Our target is the protein with UniProt accession Q9YDZ1. Its site is a mostly helical surface with an adjoining loop, where nonpolar side chains lie among charged ones.

Here is the target: MVQGLPGEFEDYLYRVIASLYRYAERLVVVDYPSSPTRRSIDLIVSLPGSRVVLIKAIYDASLISKKEVEELSAVANSLGVSAVIIAERMGREDLLTGVVYDRYGVNMVNLETFENFVSGREEVYVTRYKDIYTVSISSEKLREKRLEKGLSLGHLAYMLKTSRKSIYEYERGVMSPSVEKAEKLVDILGEEILEPIDILTSPRKPVSKRDFDKPEEALVGEKLLELGFKVSHAKRTVVDLVAGRSGEEGVGSRIMIVVKRSREGRERMMSRIMKGVKMGSILSSSLYAVVNREEKSLIKDIDYTKTIVKDVREFINDVSRGRVEENEE

And here is the starting design, a 95-residue minibinder: SPEELREAIERIYEAIRIVLEAFELEMQGRLEEAMEKYREAVRILEEVLKELEKVLPRIDSEEERKAVERVIEFLREAIEIYLEFVEELEKQLGE

This is the structural model for those sequences.
């Protein structure tokens, strides 16, 4: 075994993998691009209950740029899956266990928090936004328990040293209490008012704008948008385009596409295809390779049962006729 | 300028939609109409390319210049590719 010493980034990624494989039904490592600070996705995990999560794993989250996180978010949104950042700190500040942070619209937690959540050992109730820590409260349970205790809004506000308006806003879900106020609320009304945070919600940011790094990508993306797919261009992962569309019974369609790049050699193209097949398997998605007609011969030793090879014209013809997802077997 | 780049991108989207129309015509066997649509798209892209090439030397901002250069590179490649579609149809019609 040759010791190319794993860098600081690879050591943390291995810690995350070691923690999660006990709980994941499936786990795929995404190791493209090779630089950890240039990748938008490090892991894909399938958790019990058919929950698929795209994971960015980095020890210090200040080292990831907005571009990587926006791509993670856009890809997850287009595919109808969850995204999370797992990190131990943000610059000079350590991430606290049991707290959900925000990084450019994506939930961020430390590894212990994520592990406790997925294992069912502990729920998460606390969010940090900017410099404020707030606690997730069930508006319904808050009102219910207040009325059971015979307390008016004013009486409860007096006990918390806050305004009637604040209590009203908590009960409407417009505002969340600080940790201090939440502790008092729990002392008075019981812990049943706490509402666990689902850290695996879909990213909140809208789908990215049209993108056309290559003419073939632009055509493919525009056609898929026309057909009702959510489409994202990806520059910092294995595939160039992802697309997703909800099915009528909640079963979605997912398409992943590698487009041959100008000056990309056969070896690099084949490497992306093979890694994309692994990514597709956990996402229940076929991988398409879009190449020009003359270049099809360059990828002759591919496993065609796992990858569908088309030129751009053939691809557009097939999706126009509804054949893209037909041949799973 | 940012406005000029935004207008260029809008015209590029127009050309892309015209190429998709050409694909549809081609699938219907309307090859001469498809070829004219491909040529129309190429004409739009060539106009945008010329406009951006004229603007490029006057851009002071390095960030804006790099953005315009990336669009110019896209345009050159798109024109080449879409002309290849025209060539394929010419061969089919010239039999």
């Amino acid at each position: 075994m040759v010791q190319g010493l794993p860098g600081e980034f690879e050591d943390y990624l291995y810690r995350v993998i070691a923690s999660l494989y006990r709980y994941a039904e499936r786990l795929v490592v995404v190791d493209y691009p090779s630089s950890p600070t240039r990748r938008s996705i490090d892991l894909i995990v399938s958790l019990p209950g058919s929950r698929v999560v795209l994971i960015k794993a980095i020890y210090d989250a200040s080292l990831i740029s907005k571009k990587e996180v926006e791509e993670l978010s856009a890809v997850a949104n287009s595919l109808g899956v969850s995204a999370v950042i797992i990190a131990e700190r943000m610059g000079r500040e350590d991430l606290l266990t049991g707290v959900v942070y925000d990084r450019y619209g994506v939930n961020m937690v430390n590894l212990e928090t994520f592990e406790n959540f997925v294992s069912g050992r502990e729920e998460v109730y606390v969010t940090r936004y900017k410099d404020i820590y707030t606690v997730s409260i069930s508006s319904e349970k808050l009102r219910e328990k207040r009325l059971e205790k015979g307390l008016s809004l004013g009486h409860l506000a007096y006990m918390l040293k806050t305004s009637r308006k604040s209590i009203y806003e908590y009960e409407r879900g417009v505002m969340s209490p600080s940790v201090e106020k939440a502790e008092k609320l729990v002392d008075i009304l019981g812990e049943e008012i706490l509402e666990p945070i689902d850290i695996l919600t879909s990213p909140r940011k809208p789908v990215s704008k049209r993108d056309f790094d290559k003419p073939e990508e632009a055509l493919v993306g525009e056609k898929l948008l026309e057909l009702g797919f959510k489409v994202s261009h990806a520059k910092r992962t294995v595939v160039d385009l992802v697309a997703g569309r909800s099915g009528e019974e909640g079963v979605g369609s997912r398409i992943m596409i590698v487009v041959k790049r100008s000056r990309e050699g056969r070896e690099r193209m084949m490497s992306r295809i093979m890694k994309g097949v692994k990514m597709g398997s956990i996402l229940s998605s076929s991988l398409y390779a879009v190449v020009n007609r003359e270049e099809k011969s360059l990828i002759k030793d591919i496993d065609y049962t796992k990858t569908i090879v088309k030129d751009v014209r053939e691809f557009i013809n097939d999706v126009s006729r509804g054949r893209v997802e037909e041949n799973e077997e | 300028s940012p406005e000029e780049l935004r207008e260029a991108i809008e015209r590029i989207y127009e050309a892309i939609r015209i190429v998709l129309e050409a694909f549809e015509l081609e699938m219907q066997g309307r090859l001469e109409e498809a070829m004219e649509k491909y040529r129309e798209a190429v004409r739009i892209l060539e106009e945008v390319l010329k406009e951006l090439e004229k603007v490029l030397p006057r851009i002071d901002s390095e960030e804006e210049r790099k953005a315009v250069e990336r669009v110019i590179e896209f345009l050159r490649e798109a024109i080449e590719i879409y002309l290849e579609f025209v060539e394929e149809l010419e061969k089919q019609l010239g039999e």

Every structure and every change in binding we discuss is computed, and none has been checked by experiment.

At the start, binder helix 1 runs from the target's loop residues Arg210 and Phe212, across Leu219, to Arg313 and Asn317. Binder helix 3 covers the target's Pro215. Each round makes replacements in the best design so far, which we call the parent.

## Round 1: Leu20Ile/Met27Glu/Glu84Tyr

Leu20Ile/Met27Glu/Glu84Tyr is predicted to be about neutral for binding. In helix 1, Ile20 keeps leucine's contacts with target Glu222 and Lys223 but loses Leu219. Glu27 hydrogen bonds to target Asn317 and pairs with Arg321, while Tyr84, in helix 3, only grazes target Glu294. Elsewhere, binder Tyr13 loses a hydrogen bond and Glu77 a salt bridge. Gains and losses may cancel, and we keep the parent.

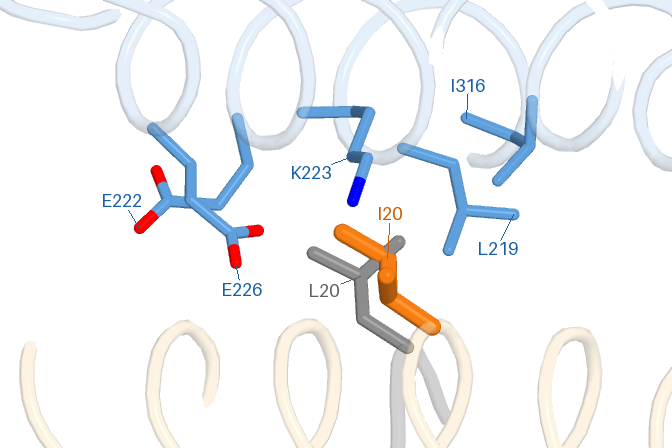
Leu20Ile, with the old side chain gray, the new one orange, and target Leu219, Glu222, Lys223, Glu226 and Ile316 blue. Dashes in these pictures mark polar contacts in a single prediction; the description keeps to bonds found in a majority of the models.

## Round 2: Tyr13Trp/Met27Glu

In the Tyr13Trp/Met27Glu variant, predicted recognition of the target is better. Trp13, in helix 1, gives up tyrosine's hydrogen bond to the backbone of target Arg210, but its larger ring keeps the old packing and also reaches Ala218. Where Met27 simply lay against target Asn317 and Ser320, Glu27 accepts a hydrogen bond from Asn317, plausibly a better match for this polar edge. Either replacement could be responsible, and both go forward.

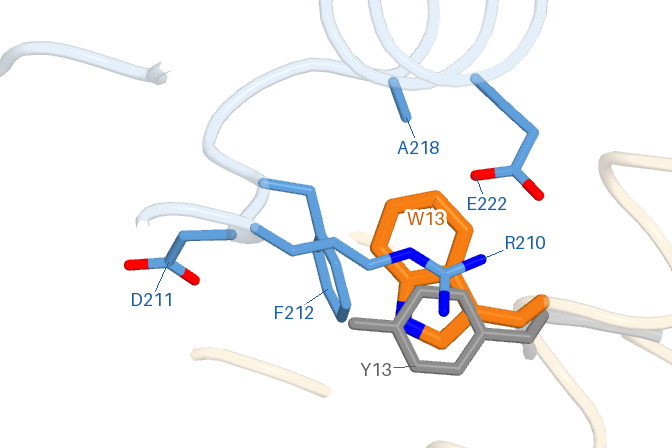
Tyr13Trp beside target Arg210, Asp211, Phe212, Ala218 and Glu222.

## Round 3: Ile16Asn/Arg17Asp/Leu20Gln/Tyr38Asp

Computed affinity following Ile16Asn/Arg17Asp/Leu20Gln/Tyr38Asp turns out far lower. The variant cannot be placed reliably on the target, so we reason from the old contacts. Binder Ile16 and Leu20 both cover target Leu219, and polar amides probably make poor substitutes. Asp17 puts a negative charge where arginine paired with target Glu222. Tyr38, in helix 2, hardly reaches the target, though aspartate there might disturb the binder's fold. We cannot divide the blame, and the parent stays.

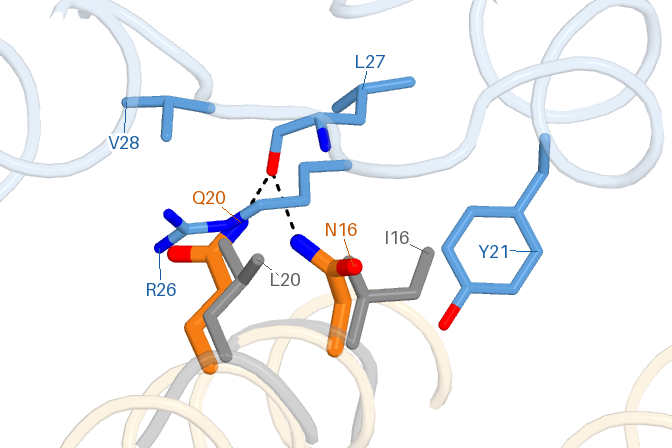
Leu20Gln and Ile16Asn, with the parent overlaid on the variant's pose, near target Tyr21, Arg26, Leu27 and Val28.

## Round 4: Trp13Tyr/Ile16Val/Ala78Val/Ile81Leu

Trp13Tyr/Ile16Val/Ala78Val/Ile81Leu is modelled as slightly favorable for binding. Tyr13 recovers its hydrogen bond to the backbone of target Arg210. Val16, though smaller than isoleucine, still meets target Ala218, Leu219 and Glu222. On helix 3, Val78 stays against target Pro215, and Leu81 extends from that proline to Glu216. Some packing is lost elsewhere, including that of binder Ile12 on target Phe212. No single replacement can claim the small gain, and all four enter the new parent.

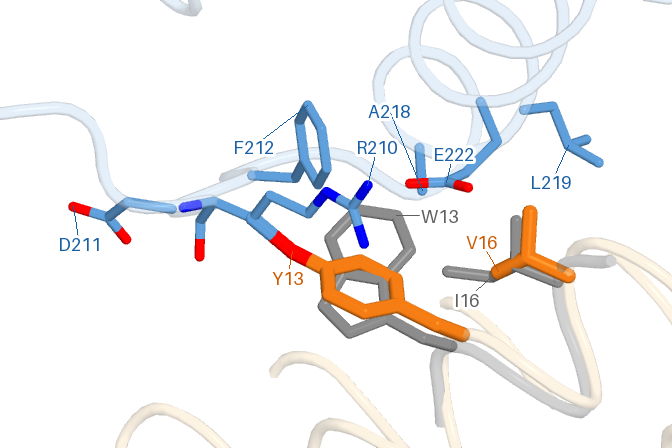
Trp13Tyr and Ile16Val with target Arg210, Phe212, Ala218, Leu219 and Glu222.

## Round 5: Val16Ile/Val71Leu

In the Val16Ile/Val71Leu variant, recognition of the target is expected to be poorer. Ile16 touches the same target residues as valine, and Leu71, in helix 3, newly reaches target Phe212. Among other shifts, binder Phe23 comes off target Leu219, and Tyr13 off target Glu222. The added bulk may alter how the helices sit, so notice that a new contact need not mean a better design. Neither replacement is kept.

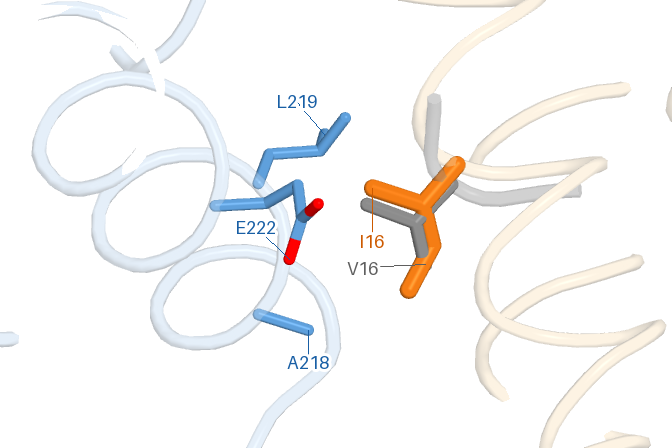
Val16Ile against target Ala218, Leu219 and Glu222.

## Round 6: Val16Ile/Lys66Glu

Predicted affinity following Val16Ile/Lys66Glu turns out lower. Position 16 again keeps its partners, and position 66, in helix 3, has no lasting contact with the target with either charge. The contacts do not explain this result. Ile16 is common to this round and the previous one, but each time it has a companion, so we cannot pin the loss on it. The parent stands.

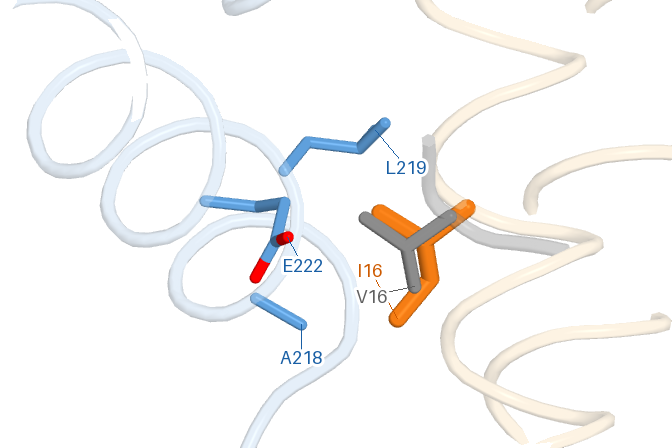
Val16Ile and the neighboring target residues Ala218, Leu219 and Glu222.

## Round 7: Ile9Met/Val78Ala

Ile9Met/Val78Ala is computed to be roughly neutral for binding. The longer Met9, in helix 1, reaches target Phe212, which Ile9 does not steadily touch in the parent. Ala78 still rests on target Pro215, and nearby binder Glu77 gains polar contacts with target Lys214 and Ser262. Against that, binder Arg17 loses its salt bridge to target Glu222, and Phe23 leaves target Leu219. This looks like an even trade, and the parent is unchanged.

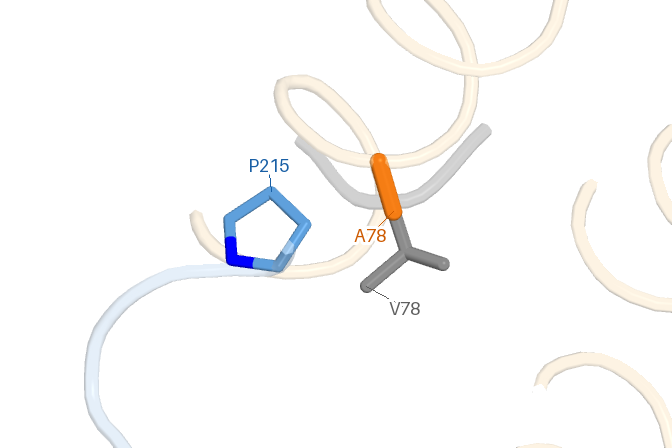
Val78Ala next to target Pro215.

## Round 8: Tyr13Glu/Tyr82Phe

In the Tyr13Glu/Tyr82Phe variant, modelled recognition of the target is poorer. Glu13 forms a salt bridge with target Arg210, but gives up the backbone hydrogen bond and the packing against Glu222. Phe82, in helix 3, touches target Leu219 just as tyrosine did. An exposed charge pair may be poor compensation for an aromatic ring at position 13, although the missing hydroxyl at 82 could also matter. We leave both behind.

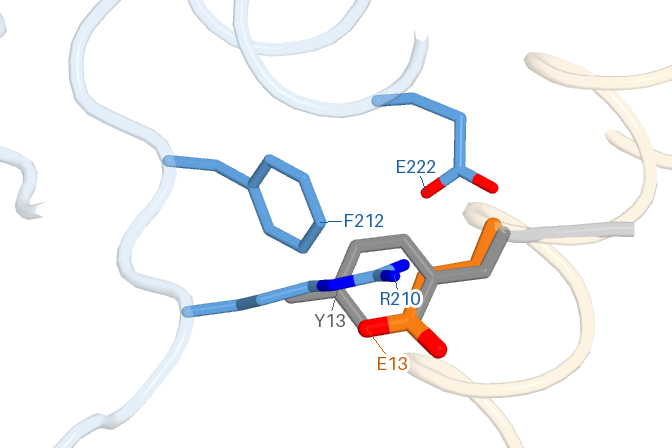
Tyr13Glu among target Arg210, Phe212 and Glu222.

## Round 9: Ile9Met/Glu21Arg/Val78Ala

Predicted affinity following Ile9Met/Glu21Arg/Val78Ala turns out slightly higher. As in round 7, Met9 reaches target Phe212, Ala78 stays on target Pro215, and binder Phe74 regains target Ala218. The only sequence difference from that round is Glu21Arg, in helix 1, yet neither residue there holds a contact with the target. A longer-range electrostatic effect is possible, but the contacts leave this small gain unexplained. All three replacements go forward.

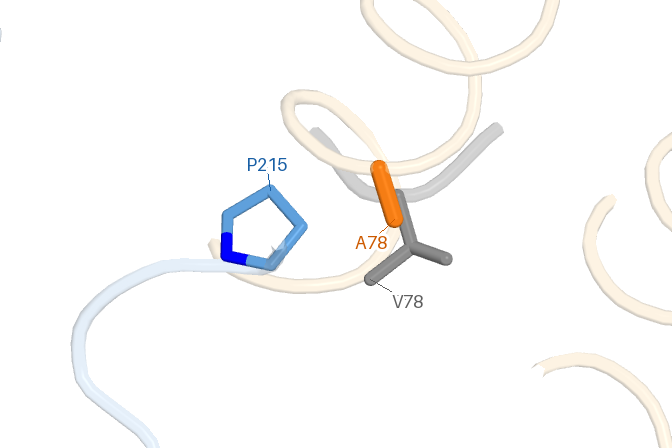
Val78Ala shown with target Pro215.

## Round 10: Val16Ile

Val16Ile on its own is predicted to be about neutral for binding. Isoleucine keeps target Leu219 and Glu222 but loses Ala218. In this parent, then, either branched nonpolar side chain seems to fit. The losses in rounds 5 and 6 may reflect the accompanying replacements or the different parent. We keep valine.

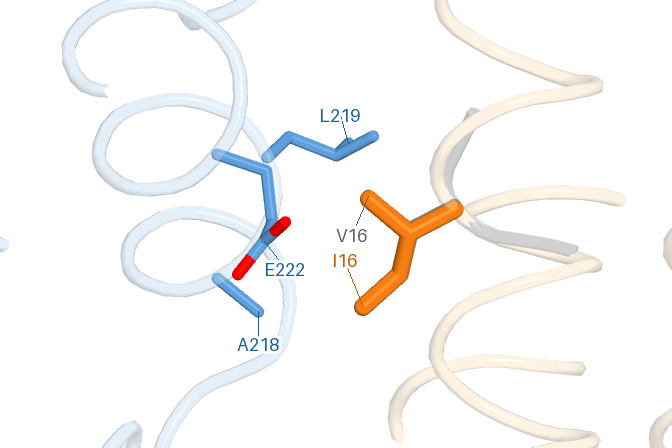
Val16Ile facing target Ala218, Leu219 and Glu222.

## Round 11: Arg6Glu/Ala67Tyr

In the Arg6Glu/Ala67Tyr variant, computed recognition of the target is intact, at about the parent's level. Neither position 6 in helix 1 nor position 67 in helix 3 steadily engages the target, before or after, which may be why so little changes. Elsewhere, binder Arg17 regains its salt bridge to target Glu222, while Met9 slips off target Phe212. The parent remains.

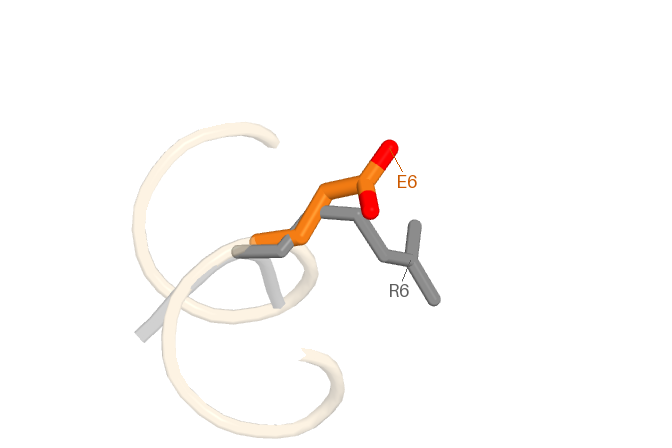
Arg6Glu, with no target residue near enough to draw.

## Round 12: Met9Ile/Ala67Tyr

Modelled affinity following Met9Ile/Ala67Tyr turns out essentially unchanged. Here Ile9 touches target Phe212 as methionine did. Tyr67 now lies against target Lys209 and Phe212 and hydrogen bonds to the backbone of Arg210, none of which alanine did. These additions look attractive but bring no clear benefit, perhaps because they sit at the rim of the site. Neither replacement is adopted.

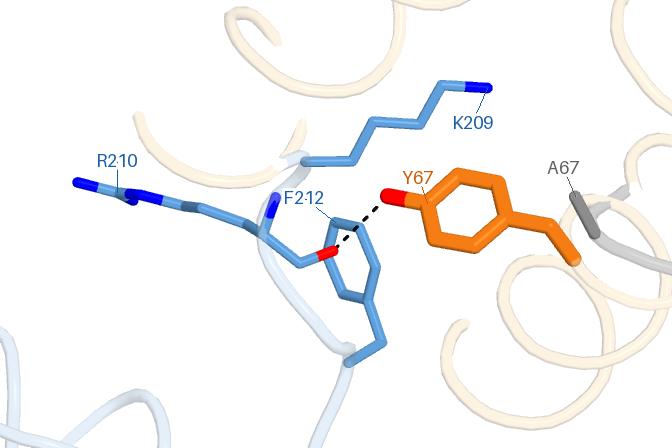
Ala67Tyr beside target Lys209, Arg210 and Phe212.

## Round 13: Met9Ile/Leu20Ile/Phe74Tyr

Met9Ile/Leu20Ile/Phe74Tyr is expected to be about neutral for binding. Ile9 holds on to target Phe212, while Ile20 loses target Leu219 and Ile316. In helix 3, Tyr74 keeps target Phe212 and Pro215 but exchanges Lys214 and Ala218 for Asp213. New hydrogen bonds from binder Tyr13 to target Arg210 may offset the lost packing. We stay with the parent.

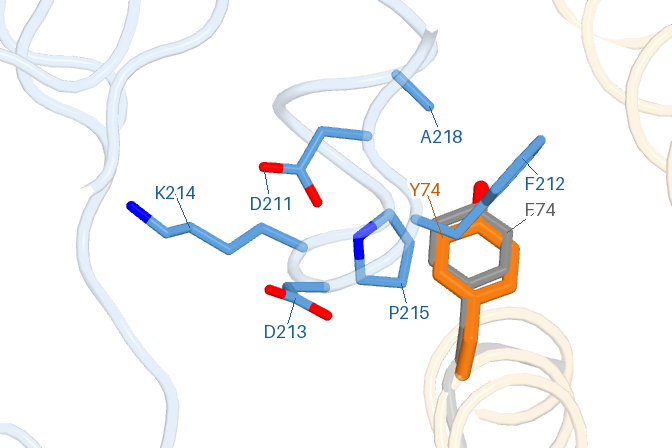
Phe74Tyr with target Phe212, Asp213, Lys214, Pro215 and Ala218.

## Round 14: Ala67Tyr

In the Ala67Tyr variant, predicted recognition of the target is much the same. Like alanine, the tyrosine finds no steady partner, which suggests that its contacts in round 12 are easily lost. Binder Met9 and Phe74 both leave target Phe212, while Tyr13 regains its hydrogen bond to the target's backbone. Alanine stays.

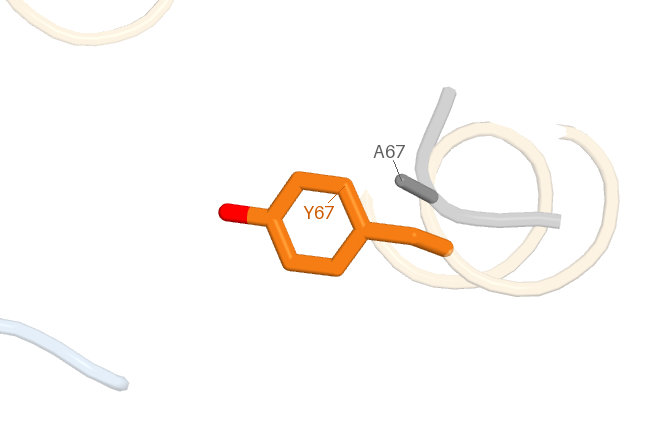
Ala67Tyr, with no target residue within drawing range.

## What this target wants

The best design overall comes from round 9: SPEELREAMERIYEAVRIVLRAFELEEQGRLEEAMEKYREAVRILEEVLKELEKVLPRIDSEEERKAVERVIEFLREAIELYLEFVEELEKQLGE

It carries Ile9Met/Ile16Val/Glu21Arg/Met27Glu/Ile81Leu relative to the start. It is predicted to bind far better than the starting design, and its interface is modelled with confidence.

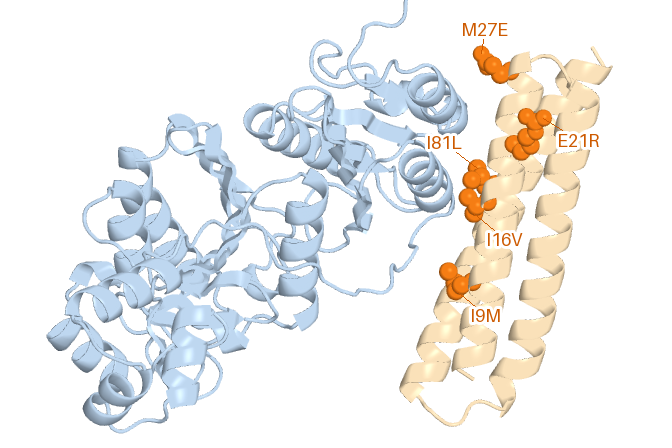
The final complex, with the target pale blue, the binder pale orange, and side chains that differ from the start as orange spheres.

So what do the predictions favor? At the center, they favor nonpolar side chains. Binder Val16, Val19, Leu20, Phe23 and Phe85 surround target Leu219, while binder Phe74, Ala78 and Leu81 cover target Pro215. Beside target Phe212 they favor an aromatic residue at binder position 13, tyrosine or tryptophan, with methionine or isoleucine at 9.

Around that center, the favored design uses glutamates to meet the target's positive charges. Binder Glu24 pairs with target Lys223, Glu26 with Arg313, Glu77 with Lys214, and Glu88 with Arg293 and Arg313. Binder Glu27 pairs with target Arg321 and hydrogen bonds to Asn317.

The warnings all come from combined replacements, so they are less certain. The predictions argue against making binder positions 16 and 20 polar while adding acids at 17 and 38, and probably against trading the ring at 13 for glutamate. They also disfavor Ile16 together with either Leu71 or Glu66, and they show no reward for a large ring at position 67 on the rim.